# Editing a minibinder against the SNAI lectin domain

The target is a ricin B-type lectin domain of SNAI, a ribosome-inactivating protein from Sambucus nigra.

Target sequence: VEVTRRISGWDGLCVDVRYGHYIDGNPVQLRPCGNECNQLWTFRTDGTIRWLGKCLTASSSVMIYDCNTVPPEATKWVVSIDGTITNPHSGLVLTAPQAAEGTALSLENNIHAARQGWTVG

Starting 90-residue minibinder: MSLEEQLKIVVKVAKEVKELVNNGASAEEVIEFMTEKVLNAPEEDMMPLAILYSILRDATYDLPNPKERLEKLTVEQIKKKAKEKLKKQQ

Here is the predicted structure of the unmutated complex.
């Protein structure tokens, strides 16, 4: 069964679809947590994390894409009890390069840094 | 669903948004309304409503006087923008 939740992280900022644009390749960023749907992610049993049906995608950076337009392995994520969100194919974890509003999210090696810790609310 | 059917959904909900604004709703209240619309949308309505949400965010996101901007934005302007965006999703 699917659940829809906010994802909060470093300094209490939330994972957010930049500008709320419904466009493939739109960046995913940090922003102050709020009630807008830019920050609502649906966790599917197939391992995808989706915003309004588009997939959180591990590409050159973290972006949203129609799930059918990218390699399936780029759309898979494992949410672990230690707070990491891992793309198993790359072995890299969702990372906030800075604790600042507007910072685009990246994938980096897991070093158990605060900037790699996420809470699914 | 055809472009015409998608635009009908956009126009219907855009009129609901304009009613909220005419009744004094803040930009935050409009965004909350749209969030609930999208969250409760049937699968077939998701794309047109997501496009409408995106248009309203473009008009308000980090901009001064977002309520005034929503008051000036007409249903016809929304329809035109939505048509352009929906064609790009095809």
């Amino acid at each position: 069964v699917e659940v829809t939740r906010r994802i909060s992280g470093w300094d209490g900022l939330c994972v957010d679809v930049r500008y709320g644009h419904y466009i493939d390749g739109n960046p995913v960023q940090l922003r102050p947590c709020g009630n807008e749907c830019n920050q609502l992610w649906t966790f599917r049993t197939d391992g995808t994390i989706r915003w309004l049906g588009k997939c959180l995608t591990a590409s050159s950076s973290v972006m949203i894409y129609d799930c059918n337009t990218v390699p399936p392995e780029a759309t898979k994520w494992v949410v672990s009890i230690d707070g990491t969100i891992t793309n198993p194919h790359s072995g890299l974890v969702l990372t906030a390069p800075q604790a600042a509003e507007g910072t685009a999210l990246s994938l980096e090696n897991n070093i158990h840094a605060a900037r790699q810790g996420w809470t699914v609310g | 669903m055809s472009l015409e059917e998608q635009l009908k959904i956009v126009v219907k909900v855009a009129k609901e948004v304009k009613e909220l604004v005419n009744n004094g709703a803040s930009a935050e209240e409009v965004i909350e309304f749209m969030t609930e619309k999208v969250l409760n949308a049937p699968e077939e309505d998701m794309m047109p409503l997501a496009i409408l949400y995106s248009i309203l965010r473009d008009a308000t996101y980090d901009l001064p006087n977002p309520k005034e901007r929503l008051e000036k934005l007409t249903v016809e302007q929304i329809k035109k923008k939505a048509k352009e965006k929906l064609k790009k999703q095809q």

The site lies mostly on target loops, around Y19 to I23, N35 to L40, and L52, and the starting binder meets it mainly through helices 2 and 3. All structures and binding outcomes here come from computed models of the complex, with nothing measured. Edits always refer to binder residues.

## Round 1: L39H and I51V

Introduce L39H with I51V and what you get is a decline in predicted binding. Binder L39 rests against target L40, and binder I51 against target Y22. The variant cannot be placed reliably, so neither edit can be singled out, and both are dropped.

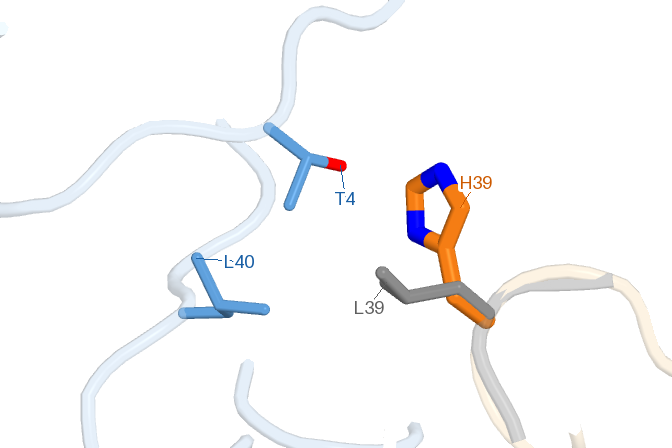
L39H, overlaid on the earlier pose near target T4 and L40, with the old side chain gray, the new orange and target residues blue. Dashes in these pictures mark polar contacts in a single prediction; the discussion ignores those that don't recur across predictions.

## Round 2: K85W

For the K85W variant, the predicted affinity improves. The helix 5 lysine has no steady partner, whereas tryptophan lies against target H21 and I23, probably burying loop surface under its broad ring. Binder S54 also gains a hydrogen bond to the target G20 backbone, and binder D58 settles against target H21. K85W carries forward.

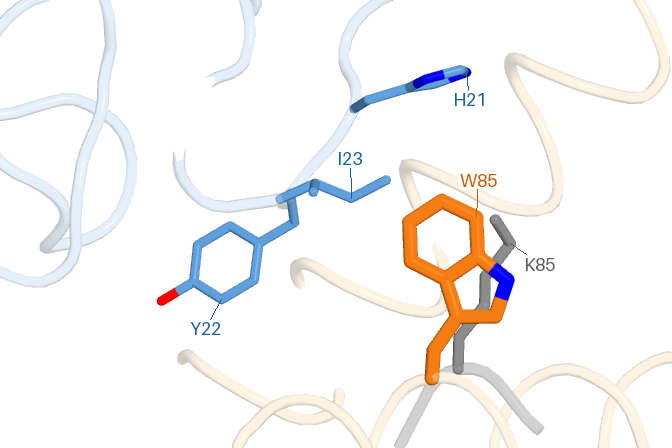
K85W beside target H21, Y22 and I23.

## Round 3: A50G and S54E

Against the running best, A50G with S54E likely loses heavily on modelled binding. Binder A50 touches target Y22, while binder S54 hydrogen-bonds to the target backbone at G20 and Y22. No dependable pose emerges. Glycine may loosen helix 3, or glutamate may be too long to replace serine. Neither is kept.

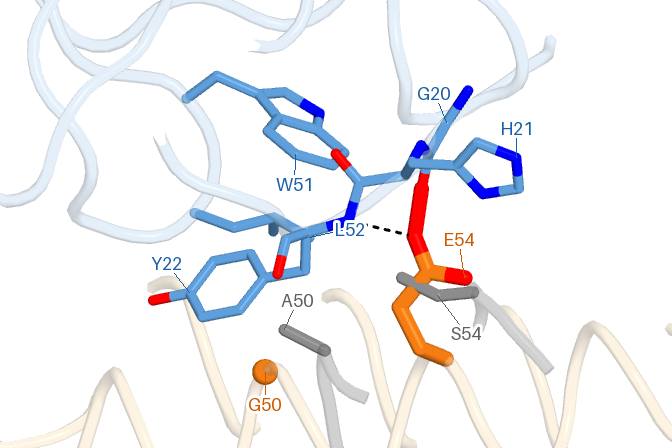
S54E and A50G with target G20, H21, Y22, W51 and L52.

## Round 4: E32D and L39Y

Introduce E32D with L39Y and predicted binding hardly shifts. Either acid at binder position 32 only grazes target N35. Leucine barely reaches target L40, while tyrosine covers target T4, C37, L40 and L52 and hydrogen-bonds to the L40 backbone. These added contacts leave the tie unexplained, and the pair is set aside.

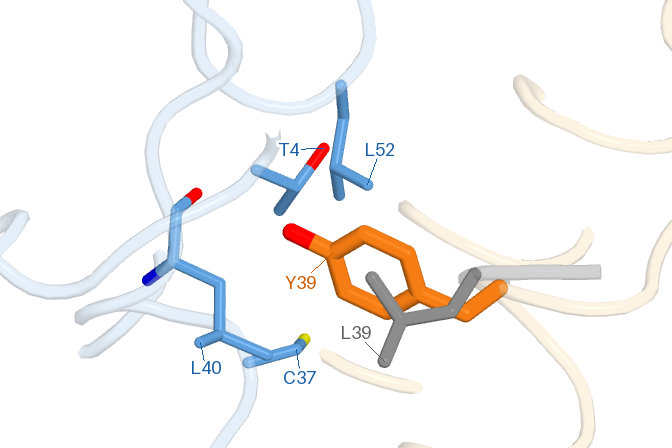
L39Y among target T4, C37, L40 and L52.

## Round 5: R57V and Q89N

For the variant with R57V and Q89N, computed affinity declines. Binder R57 only skims the surface, while binder Q89 hydrogen-bonds to target K54 and the target Y22 backbone. The new geometry is uncertain, leaving the cause open. The running best stands.

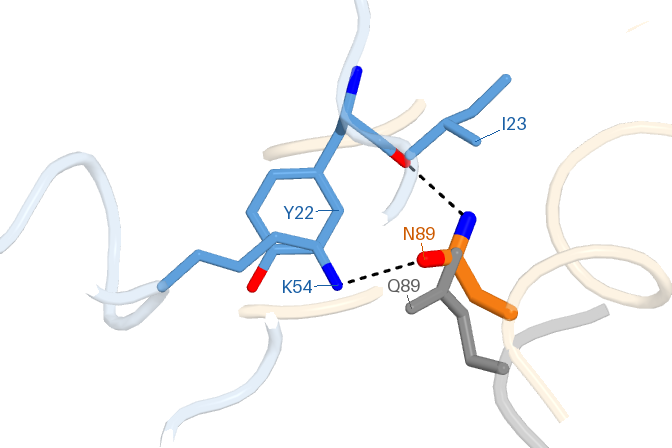
Q89N near target Y22, I23 and K54.

## Round 6: Y53I and Y61T

Against the running best, Y53I with Y61T is expected to lose on binding. Binder Y53 lies over target C37 and N38, hydrogen-bonding to the latter, and binder Y61 does likewise with target Y19 and R31. Shorter side chains plausibly cannot reach these partners, though the model is too uncertain to show it. Both edits are dropped.

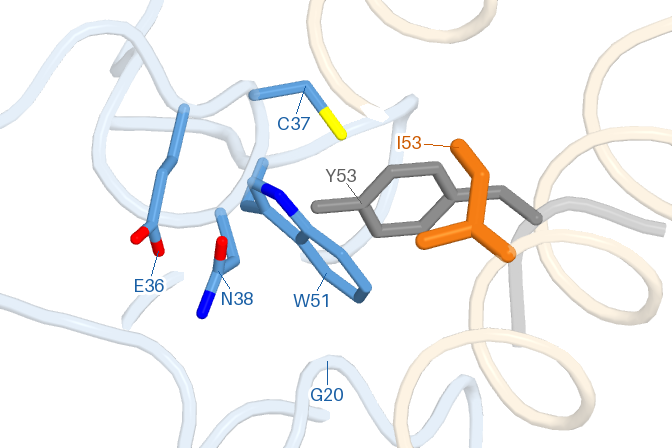
Y53I with target G20, E36, C37, N38 and W51.

## Round 7: L39F

Introduce L39F and you get no clear shift in predicted binding. Phenylalanine reaches from helix 2 onto target T4 and L40, where leucine only brushes L40. The added nonpolar contact apparently counts for little in this design, and leucine stays.

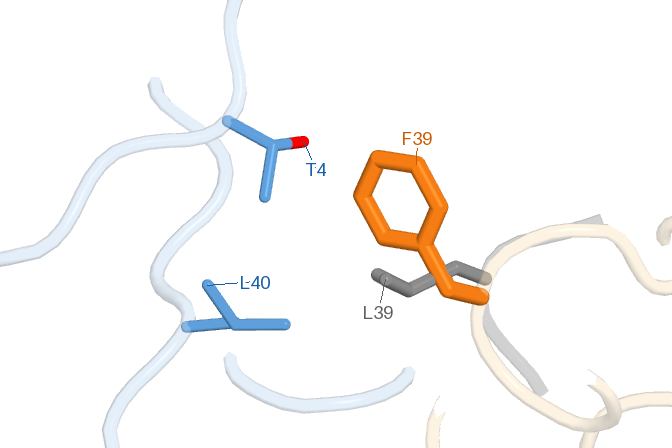
L39F beside target T4 and L40.

## Round 8: W85I

For the W85I variant, modelled affinity declines. Tryptophan covers target H21 and I23, and the isoleucine variant has no reliable placement. Hydrophobicity alone seems insufficient here, suggesting that the ring's size and flatness matter. Binder W85 stays.

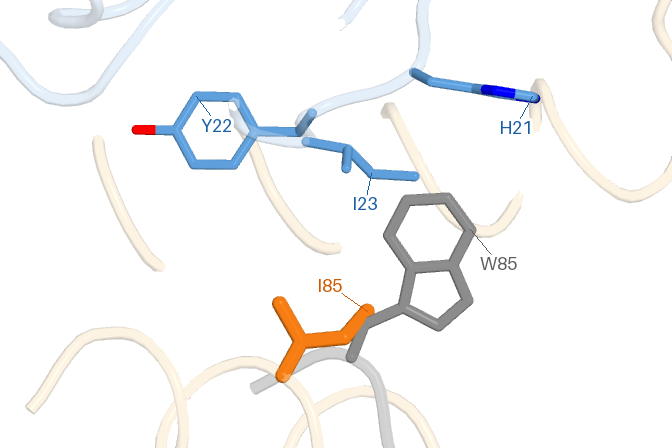
W85I beside target H21, Y22 and I23.

## Round 9: T35R

Against the running best, T35R likely loses on computed binding. Binder T35 sits against target C37 and hydrogen-bonds to its backbone. A long, charged arginine may not fit this close approach, although its position is unresolved. Threonine is retained.

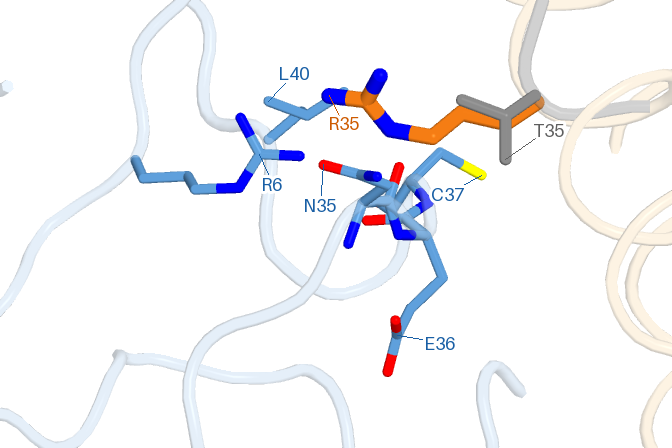
T35R, overlaid on the earlier pose, with target R6, N35, E36, C37 and L40.

## Round 10: M46F

Introduce M46F and predicted binding falls. Binder M46, on helix 3, leans on target L52. The variant yields no trustworthy pose, but a rigid ring may adapt to that leucine less readily than flexible methionine. The edit is discarded.

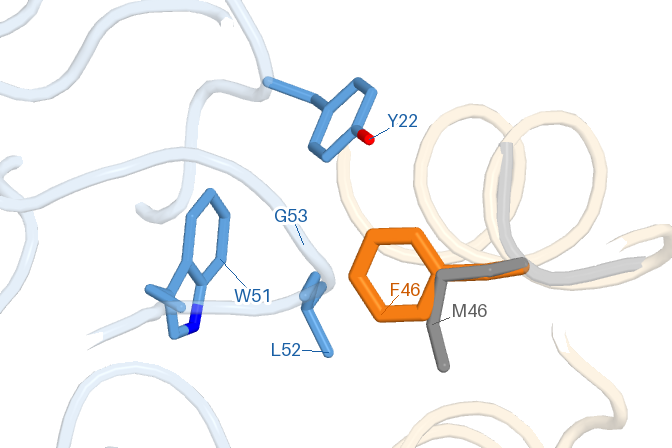
M46F, overlaid on the earlier pose, with target Y22, W51, L52 and G53.

## Round 11: L39Q

For the L39Q variant, predicted affinity holds steady. Glutamine meets target L40 more fully than leucine does, while binder Y53 loses its packing against target N38. The two changes may offset each other, and the running best is unchanged.

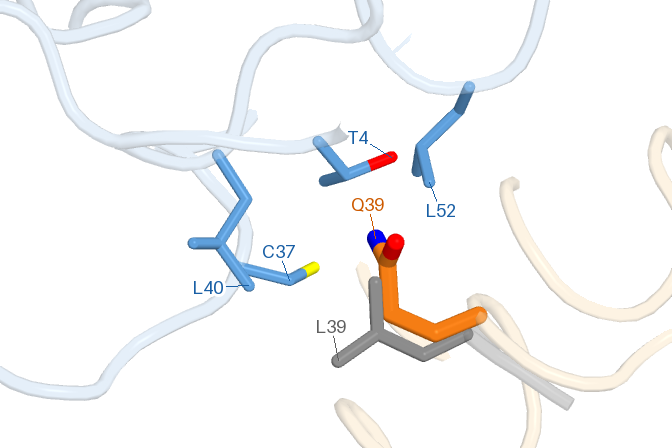
L39Q among target T4, C37, L40 and L52.

## Round 12: Y53R and Y61D

Against the running best, Y53R with Y61D is predicted to lose by a wide margin. Charged groups replace the rings covering target C37, N38, Y19 and R31, and no convincing complex forms in the model. Aspartate could in principle pair with target R31, but lost aromatic packing probably matters more. Both tyrosines stay.

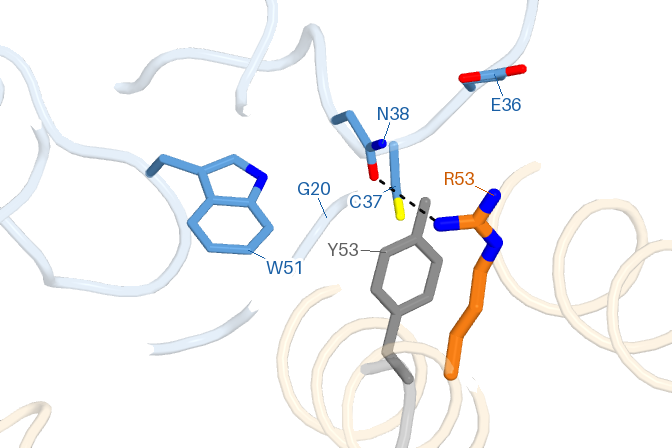
Y53R with target G20, E36, C37, N38 and W51.

## Round 13: Q77E and K79L

Introduce Q77E with K79L and what you get is better predicted binding. Neither helix 5 position touches the target consistently, before or after, so contacts do not explain the gain. An indirect effect on helix stability or overall charge is possible. Both edits carry forward.

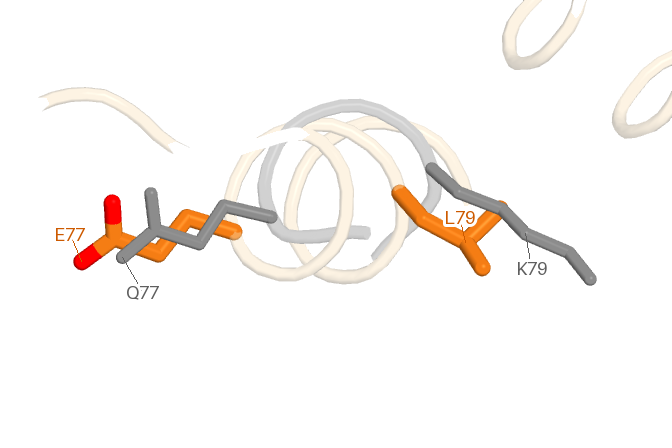
Q77E and K79L, with no target residue close enough to draw.

## Round 14: E32D and Q89N

For the variant with E32D and Q89N, computed affinity improves. Binder position 32 has no steady contact either way, and asparagine keeps glutamine's packing on target Y22 and its hydrogen bonds to that backbone and target K54. The contacts offer no explanation. Each edit appears earlier without a gain, so partner edits or background may matter. Both are kept.

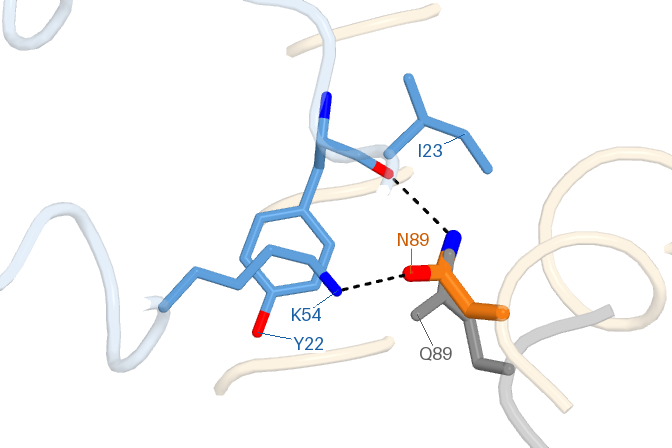
Q89N near target Y22, I23 and K54.

## Round 15: V38A and R57M

Against the running best, V38A with R57M likely wins on modelled binding. Alanine keeps target L52 but gives up target C37, whose backbone gains a hydrogen bond from binder Y53. Methionine, like arginine, only skims the target, but may relieve repulsion near target R31. The pair carries forward, although binder D62 loses its salt bridge to target R31, and binder W85 and N89 lose packing on target I23 and Y22, respectively.

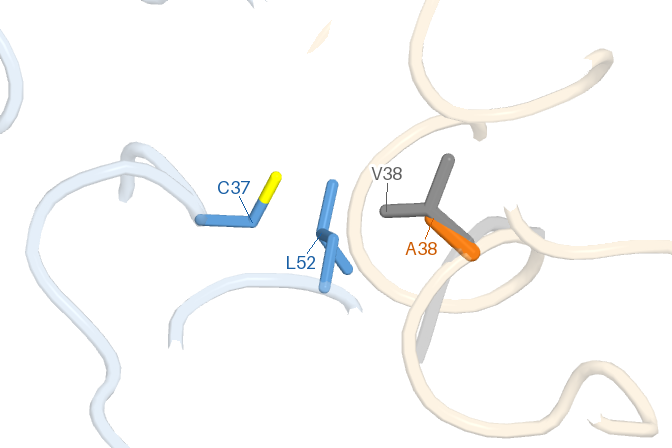
V38A beside target C37 and L52.

## Round 16: A50L

Introduce A50L and predicted binding drops sharply. Binder A50 nestles against target Y22 and L52, and the leucine variant cannot be positioned with confidence. There is probably room for little more than a methyl group. Alanine stays.

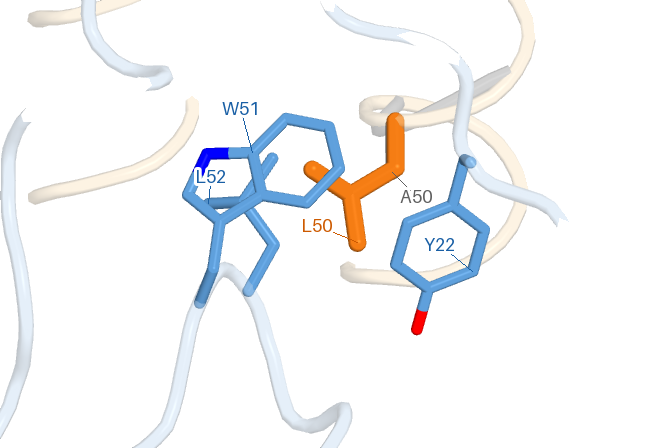
A50L, overlaid on the earlier pose, with target Y22, W51 and L52.

## Round 17: A50G and M57I

For the variant with A50G and M57I, modelled affinity declines steeply. Glycine scarcely reaches alanine's partners, target Y22 and L52, while binder position 57 remains marginal. Binder A38 loses target L52, and binder Y53 its hydrogen bond to target C37. New contacts, including a salt bridge from binder E43 to target R50, do not compensate. The missing methyl is a plausible cause, though either edit could weaken helix 3. Neither is kept.

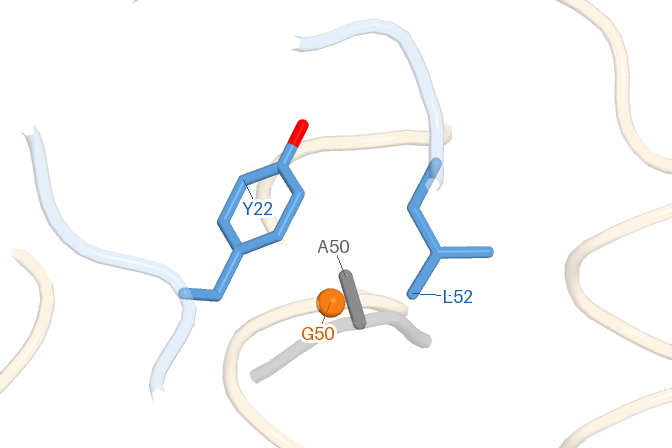
A50G beside target Y22 and L52.

## Round 18: L39F

Against the running best, L39F is expected to win on binding. Phenylalanine turns leucine's glancing contacts into packing across target T4, C37, L40 and L52, and binder W85 regains target I23. The same edit ties in round 7; perhaps the smaller neighbor, binder A38, now lets the ring settle further in. L39F carries forward.

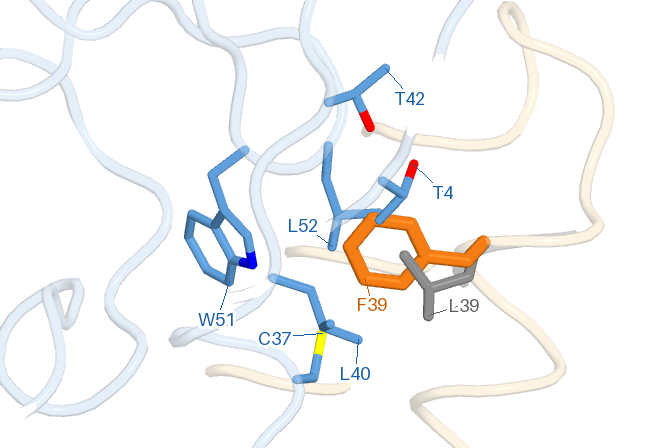
L39F among target T4, C37, L40, T42, W51 and L52.

## Round 19: M47Y and Y53I

Introduce M47Y with Y53I and you get a large decline in predicted binding. Binder position 47 touches target Y22 either way. Isoleucine keeps only packing on target C37, losing target N38, W51 and the tyrosine's hydrogen bonds, which makes Y53I the likelier cause. Binder A38 and F39 also shed contacts, although binder D62 recovers its salt bridge. Both edits are dropped.

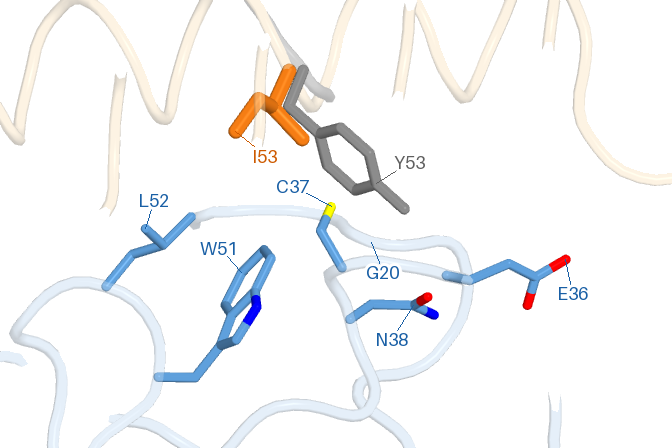
Y53I with target G20, E36, C37, N38, W51 and L52.

## The overall best

The round 18 design is the overall best, carrying E32D, V38A, L39F, R57M, Q77E, K79L, K85W and Q89N. Its interface is confidently modelled, and its predicted binding is far better than the starting design's.

Final sequence: MSLEEQLKIVVKVAKEVKELVNNGASAEEVIDFMTEKAFNAPEEDMMPLAILYSILMDATYDLPNPKERLEKLTVEEILKKAKEWLKKNQ

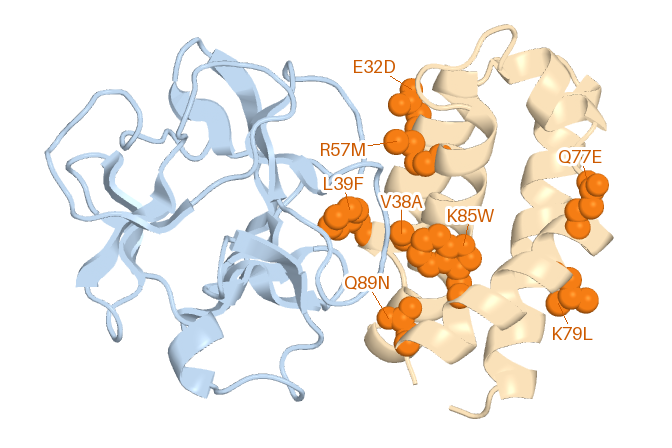
The final complex, with the target pale blue, the binder pale orange and side chains that differ from the start as orange spheres.

## What this target wants from a binder

The predictions favor aromatic side chains around a small, close-fitting center. Binder W85 covers target H21, Y22 and I23, and binder F39 spans target T4, C37, L40 and L52, though its benefit depends on the background. Binder Y53 and Y61 combine packing with hydrogen bonds around target N38 and R31, respectively, but neither is tested alone.

At the center, the models prefer alanine at binder position 50, against target Y22 and L52, with flexible methionine at 46 and compact threonine at 35. Short polar side chains at binder S54, D58 and N89 supply hydrogen bonds to the target loop from G20 to Y22.

The predictions disfavor extra bulk at binder positions 35, 46 and 50, and isoleucine at 85. Paired edits also caution against glycine at 50, glutamate at 54, and replacing the tyrosines at 53 and 61 with shorter or charged side chains.